Side-chain changes in a minibinder against ribosomal RNA large subunit methyltransferase H

Target, from Bdellovibrionales (possibly a single domain of the protein): MKNTFLCTQHNEAWALQAQQHYEQKINYFINFNIHSTKTKSLSREQKALKKEEDSKSLLKKIKPNSTVILFDERGKLCSSSLEFSKELISVWEGSPSQVYFIVGGAYGVNEKIKALSNKSLSLSRQSFNHHLAQIMALEQIYRSLSIWKNRPYHNS

Starting minibinder, 67 residues: MKEEIKEIIKELKELKKEDKDPDDEEIYDEFIKLLKENEDDKDLMEAVLSIARFFIENQREKMRKRR

Computed backbone of the complex, before any changes:
């Protein structure tokens, strides 16, 4: 079972380091990689175009017959990390060959990605900037694996 | 948890004053806002605290290298 986190590229150093940190932690439990797609920098006046360009780049990376989980503000709002983890665990227990976790860019994803998604989940009622949304999604994936695998969590 | 939130907010404010990188200013404010406005959502707060601790450690190392 292969898991791929698809997101749009960013250049914030702390966020890149955070991605690497979570990728290593998640790979302790499952086969997991992060793939950031390059996107064009567009002005705020071009929100609809940016959304479409981001979505086209993400769509190119999705293999047919894959399980797709979308992190979207308008998805199912989970009231707890436990509820969130149950949604992910139900996917992993099905033993799909490929799972994609998608976080869109600053303006979200288009209707093609929404329609392709097997699950659409919300990370919280709070709106995040898109870079922090990526790291929040990774944190929640890691917490779900810790719950699922029942691994000791050691604080340092 | 409320004491940890207060301590993390204090650390973020102190680091924001020391960090002259203009690219970092917005993220300090975003962490502080999330921690202040969501105290009743325990799972969100735990996730934000975990990420904020990582961010703080990263920024402290950045500041040490400047000295």

The site combined a helical face of the target (W14, Q17, A18, H21), a second helical stretch (L132, I135, M136, E139, R143), the loop from S124 to N129, and S80 and S81. The binder's helix 2 lay against W14, L132 and the loop, while its helix 3 ran from S81 across M136 to W14. All structures and binding outcomes were computed, not measured. Each candidate was made from, and compared with, the best design so far, called the reference. Changes always refer to binder residues.

Candidate 1. The model suggested that L44Y, M45I and K65A together lowered affinity. In helix 3, Y44 kept the leucine's packing on target S124 and F128 and added M136, while binder L34 lost target Q126. Positions 45 and 65 had no lasting contact before or after. These contacts did not clearly explain the decline, and the starting design remained the reference.

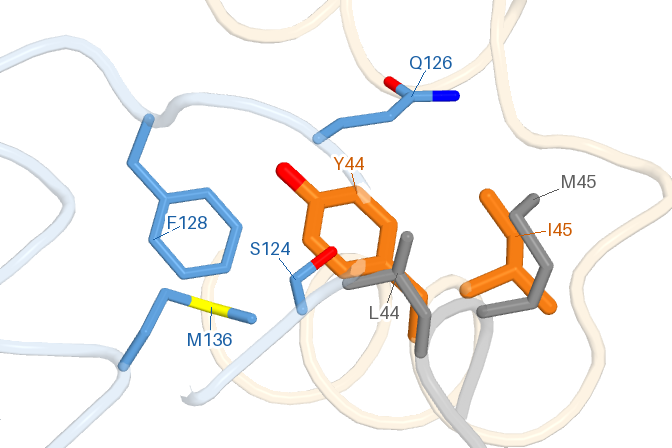
L44Y and M45I near target S124, Q126, F128 and M136, with old side chains gray, new ones orange and target residues blue. Each close-up shows one of several predicted models, with close polar atoms joined by dashes; the text goes by what most predictions agree on, which may be fewer bonds.

Candidate 2. When F31W, L44G and I51L were made, predicted binding fell sharply. No reliable bound arrangement emerged. In the reference, F31 had rested on target W14 and L132, L44 on S124 and F128, and I51 on I135, M136 and E139. Three hydrophobic contact points were reshaped at once, so the loss could not be assigned to any one.

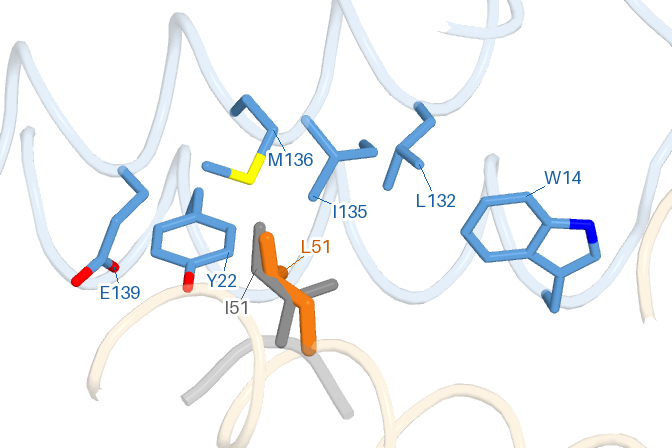
I51L with target W14, L132, I135, M136 and E139.

Candidate 3. Given N58I, the binder was expected to bind the target better. This helix 3 position kept its contact with target W14 and added Q17, although binder L44 lost its packing on F128. A branched hydrocarbon probably suited the broad tryptophan ring better than a polar amide did. N58I was carried into the new reference.

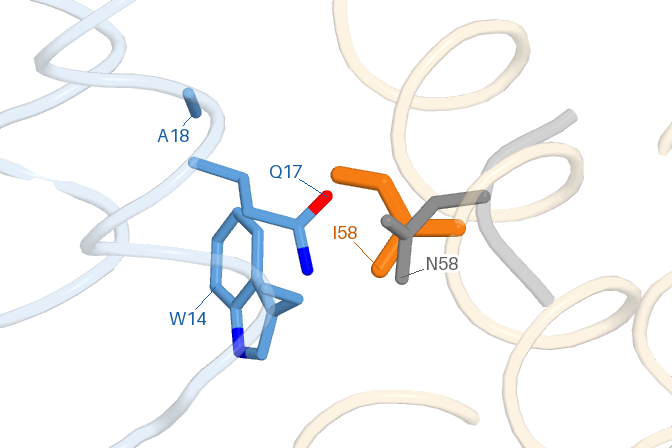
N58I with target W14, Q17 and A18.

Candidate 4. Modelling put affinity with I27L, E46D, I51M and F55H far below that of the reference. The binder could not be placed with confidence. The changes affected packing on target W14 (I27, F55), packing on I135, M136 and E139 (I51), and a salt bridge to R143 (E46). A more polar ring or a shorter acid could have contributed, but neither was tested alone.

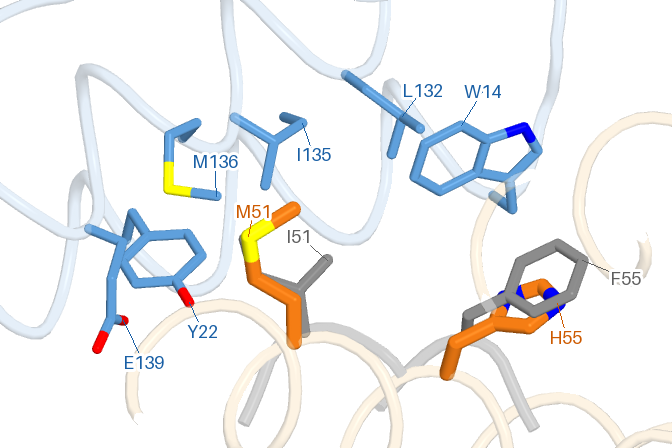
I51M and F55H with target W14, L132, I135 and M136.

Candidate 5. With F31I, L34D and F54Y in place, computed binding dropped steeply. Again the complex was too uncertain for its contacts to be read. F31 had packed on target W14 and L132, L34 on Q126 and F128, and F54 on Q17, A18 and H21. Placing a carboxylate beside the F128 ring was one plausible cost among the three changes.

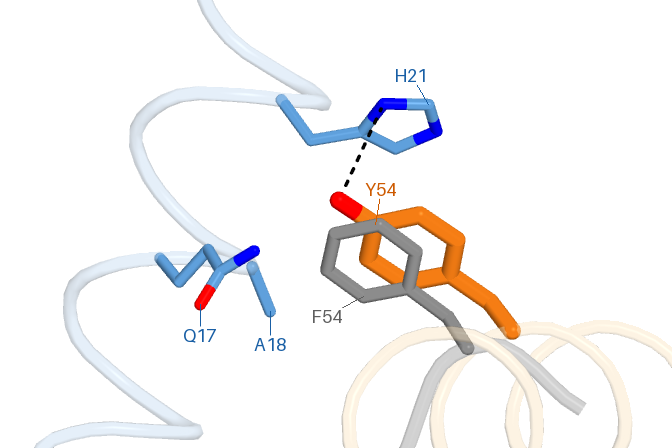
F54Y with target Q17, A18 and H21.

Candidate 6. A binder carrying L34F alone was predicted to bind far worse. In helix 2, the phenylalanine kept target F128 but exchanged Q126 for S124, and binder E30 lost its packing on L132. Since the position stayed hydrophobic, the likely problem was shape: a rigid, larger ring may have shifted the helix against the target loop.

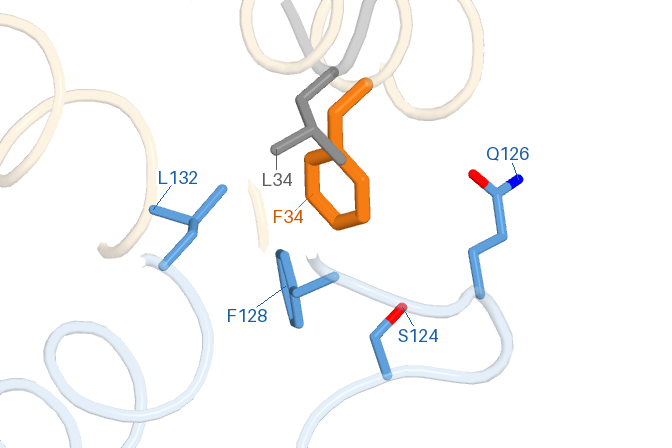
L34F with target S124, Q126, F128 and L132.

Candidate 7. The model indicated that L44P reduced affinity. Both the old and new side chains only grazed the target, the proline near L123, S124 and M136. Binder D43 lost its packing and backbone hydrogen bond at target S81, and new hydrogen bonds from binder E46 and S50 to R143 did not compensate. Proline may have distorted the beginning of helix 3.

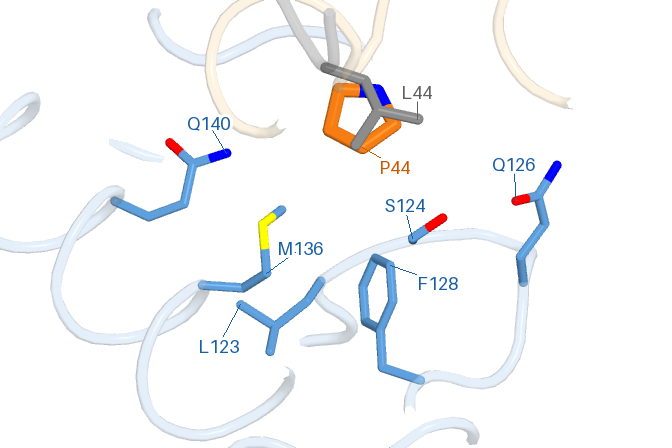
L44P with target L123, S124, F128 and M136.

Candidate 8. When I51P was introduced, predicted binding went down. Proline retained target I135 and E139 but no longer packed on M136. Binder E30 also lost its packing on L132, and D43 its packing on S81. Proline lacks the backbone NH needed within a helix, which could explain a disturbance reaching beyond the changed position.

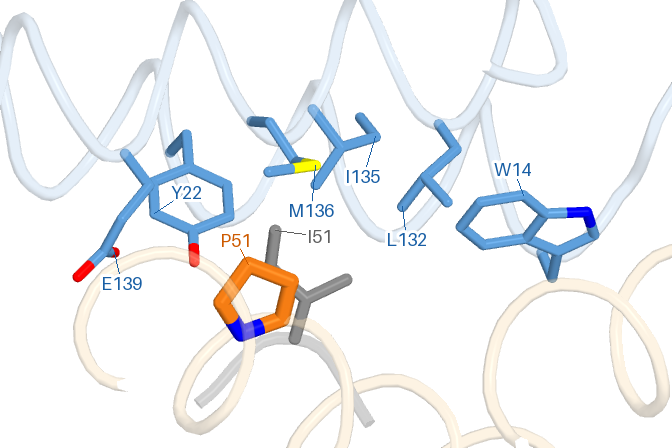
I51P with target I135, M136 and E139.

Candidate 9. Given F31W and S50L, the binder was expected to bind much more weakly. W31 kept target W14 and L132, and L50 merely brushed E139 and R143, much as serine had brushed E139. However, binder I27, E30 and I51 lost packing on W14, L132 and E139, respectively. The larger indole may have held its neighbours off the surface, although S50L could not be excluded.

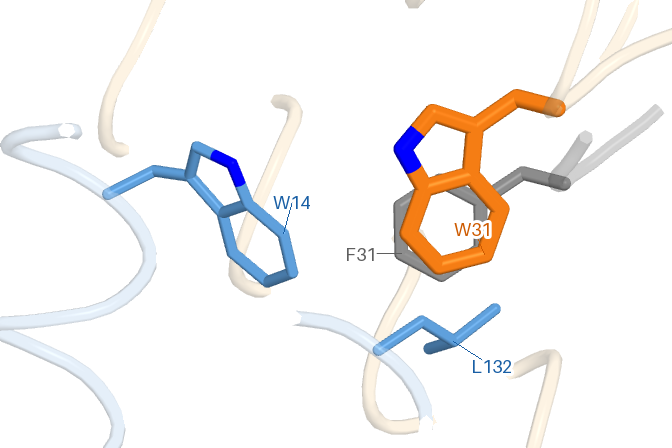
F31W with target W14 and L132.

Candidate 10. The model suggested that E30K, E37R, D43K and I58W left affinity much lower. K30 lost target L132, and K43, although packed on S81 and I147, lacked the aspartate's hydrogen bond to the S81 backbone. R37 stayed marginal at Q126, while W58 added A13. Lysine cannot replace a carboxylate as a hydrogen-bond acceptor, which may account for part of the loss.

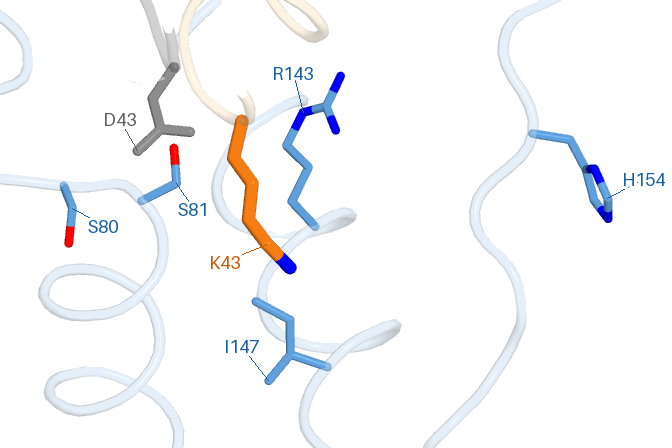
D43K with target S80, S81, R143 and I147.

Candidate 11. With D43E and L44R, computed binding declined sharply. E43 kept the charge but lost the backbone hydrogen bond and close packing at target S81, suggesting that side-chain length mattered. R44 bonded to the L123 backbone but brought a charge into largely nonpolar surroundings. New contacts from binder E37 to Q126 and A47 to E139 did not offset the decline.

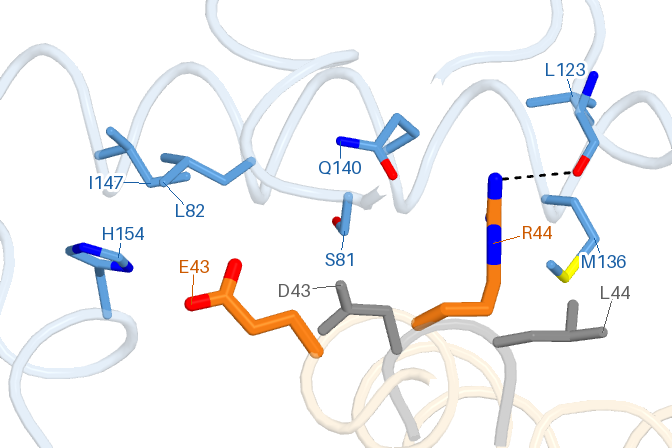
D43E and L44R with target S81, L123 and M136.

Candidate 12. A binder given L44F and I51V was predicted to bind better. F44 packed on target S124 and M136, which leucine had only skimmed, and the smaller V51 preserved I135, M136 and E139. Binder E30 gained F128 as L34 lost it, and E37 formed a hydrogen bond to Q126. The ring probably filled spare room, though neither change was isolated. Both entered the reference.

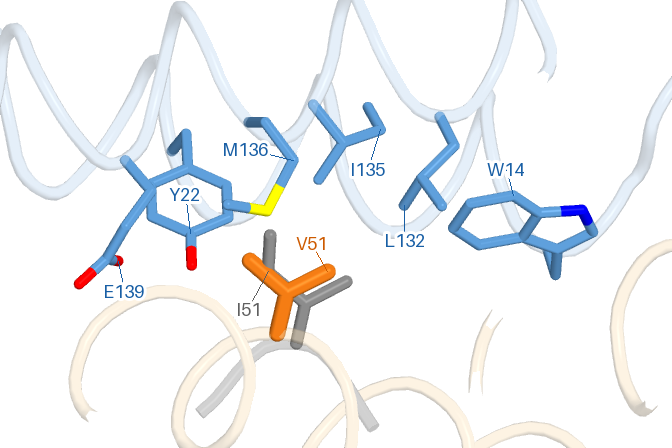
I51V with target I135, M136 and E139.

Candidate 13. Modelling indicated that I27T, E37Q, V51N and F55W greatly reduced affinity. No dependable complex was obtained. I27 and F55 had packed on target W14, V51 on I135, M136 and E139, and E37 had bonded to Q126. Polar groups at the hydrophobic positions 27 and 51 were plausible liabilities, as was added bulk at 55.

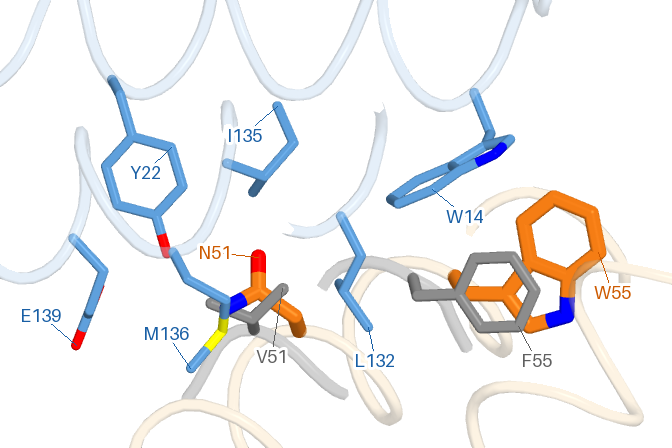
V51N and F55W with target W14, I135, M136 and E139.

Candidate 14. When D41N, E46R and F54L were made, predicted binding rose. L54 kept target A18 and H21 and added Y22, while binder I58 gained A18. N41, in a binder loop, lightly touched S79. R46 gave up the salt bridge to R143, so that pairing appeared dispensable. Leucine may have fitted the helical face better, but the credit could not be divided. All three changes were carried forward.

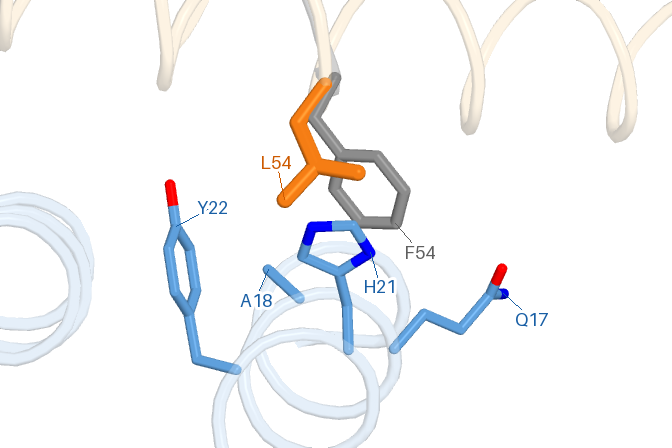
F54L with target A18, H21 and Y22.

Candidate 15. Given F31L, the binder was expected to bind about as well as the reference. Leucine packed on target L132 just as phenylalanine had, suggesting that an aromatic ring was unnecessary. Binder E26 gained a hydrogen bond to N129, while D23 approached the similarly charged target E12. The change was not retained.

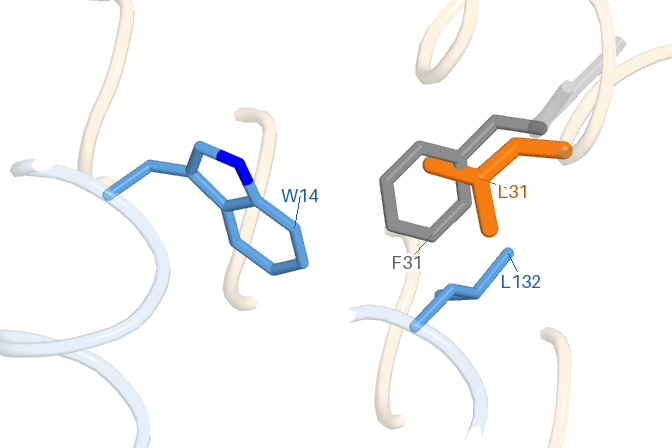
F31L with target W14 and L132.

Candidate 16. The model suggested that V51P and L54T left affinity far lower. P51 lost target I135 and T54 lost Y22, despite a new hydrogen bond from binder D43 to S81. Both changes reduced hydrophobic coverage by helix 3, and proline probably strained the helix, consistent with candidate 8.

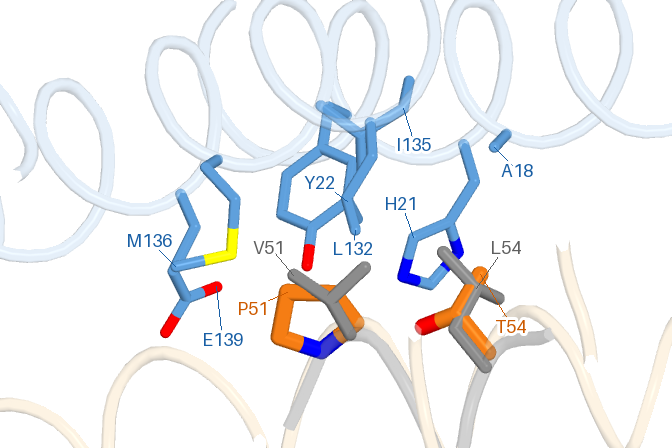
V51P and L54T with target A18, H21, Y22, I135 and M136.

Candidate 17. With N41E, D43N, A47I and L54Q, computed binding stayed about level. N43 preserved the bond to the target S81 backbone and added another to that residue. I47 packed on M136, E139, Q140 and R143, which alanine had scarcely reached. Q54 bonded to Y22 but lost H21, E41 lost its faint contact with S79, and binder E37 lost its bond to Q126. Gains and losses may have cancelled, and the reference was kept.

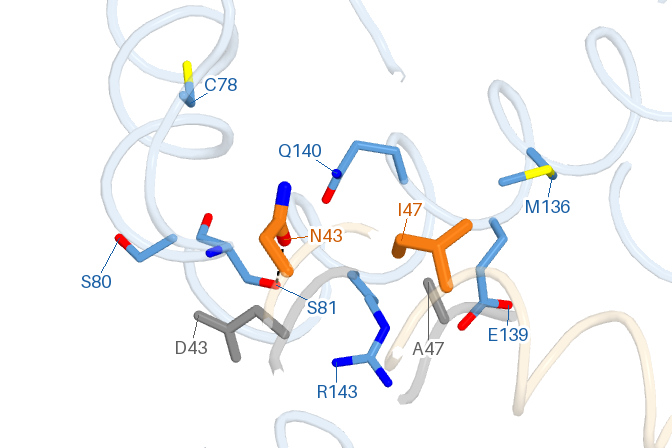
D43N and A47I with target S80, S81, M136, E139 and R143.

Candidate 18. A binder given D24H, E30Q, Q59I and K62I was predicted to bind better. H24 formed a hydrogen bond to target E12, where aspartate had made no steady contact. Q30 extended its packing from N129 to F128 and L132 and bonded to the N129 backbone. I59 settled onto W14, and the previously unengaged position 62 packed on A13 and W14. Wider hydrophobic coverage and better polar pairing probably both helped, although binder D23 moved near the like-charged E12. All four changes were kept.

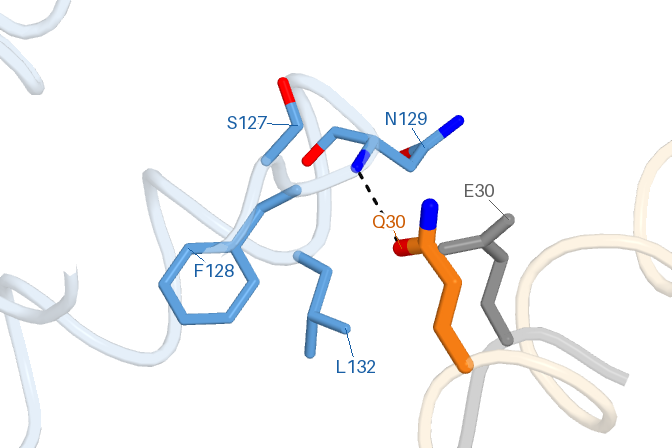
E30Q with target F128, N129 and L132.

Candidate 18 was the best design overall, with a confidently modelled interface and predicted binding far better than at the start. It combined N58I, L44F, I51V, D41N, E46R, F54L, D24H, E30Q, Q59I and K62I.

Final sequence: MKEEIKEIIKELKELKKEDKDPDHEEIYDQFIKLLKENEDNKDFMRAVLSVARLFIEIIREIMRKRR

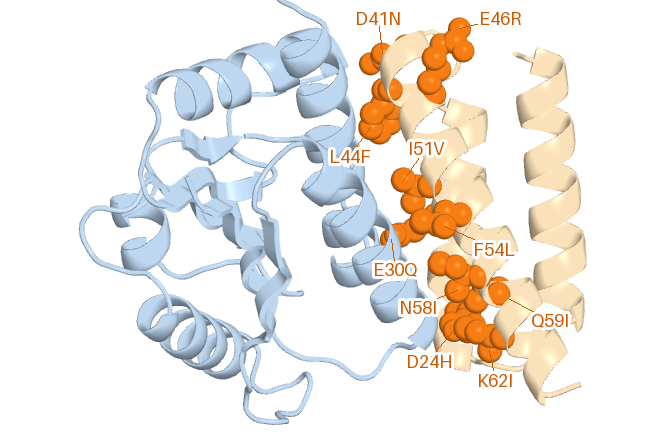
The final complex, with the target pale blue, the binder pale orange and side chains that differ from the start shown as orange spheres.

The predictions favored hydrophobic coverage of target W14, supplied by binder I27, F55, I58, I59 and I62; among the changes there, only N58I showed a benefit on its own. Around target I135 and M136 they favored a compact branched residue at 51 and phenylalanine at 44, with leucine at 54 against A18, H21 and Y22. Position 31 accepted phenylalanine or leucine against L132, and position 34 preferred leucine to phenylalanine beside F128.

At the polar margins, the models favored a short hydrogen-bond acceptor at 43, aspartate or asparagine, for the target S81 backbone. The best design also paired H24 with target E12, E26 and Q30 with N129, and E37 and N38 with Q126, and did without a salt bridge to R143. The predictions argued against proline at 44 or 51 and added bulk at 34. Less certainly, because they came with other changes, they also disfavored tryptophan at 31, longer side chains at 43, and charged or polar groups at 34, 44 and 51.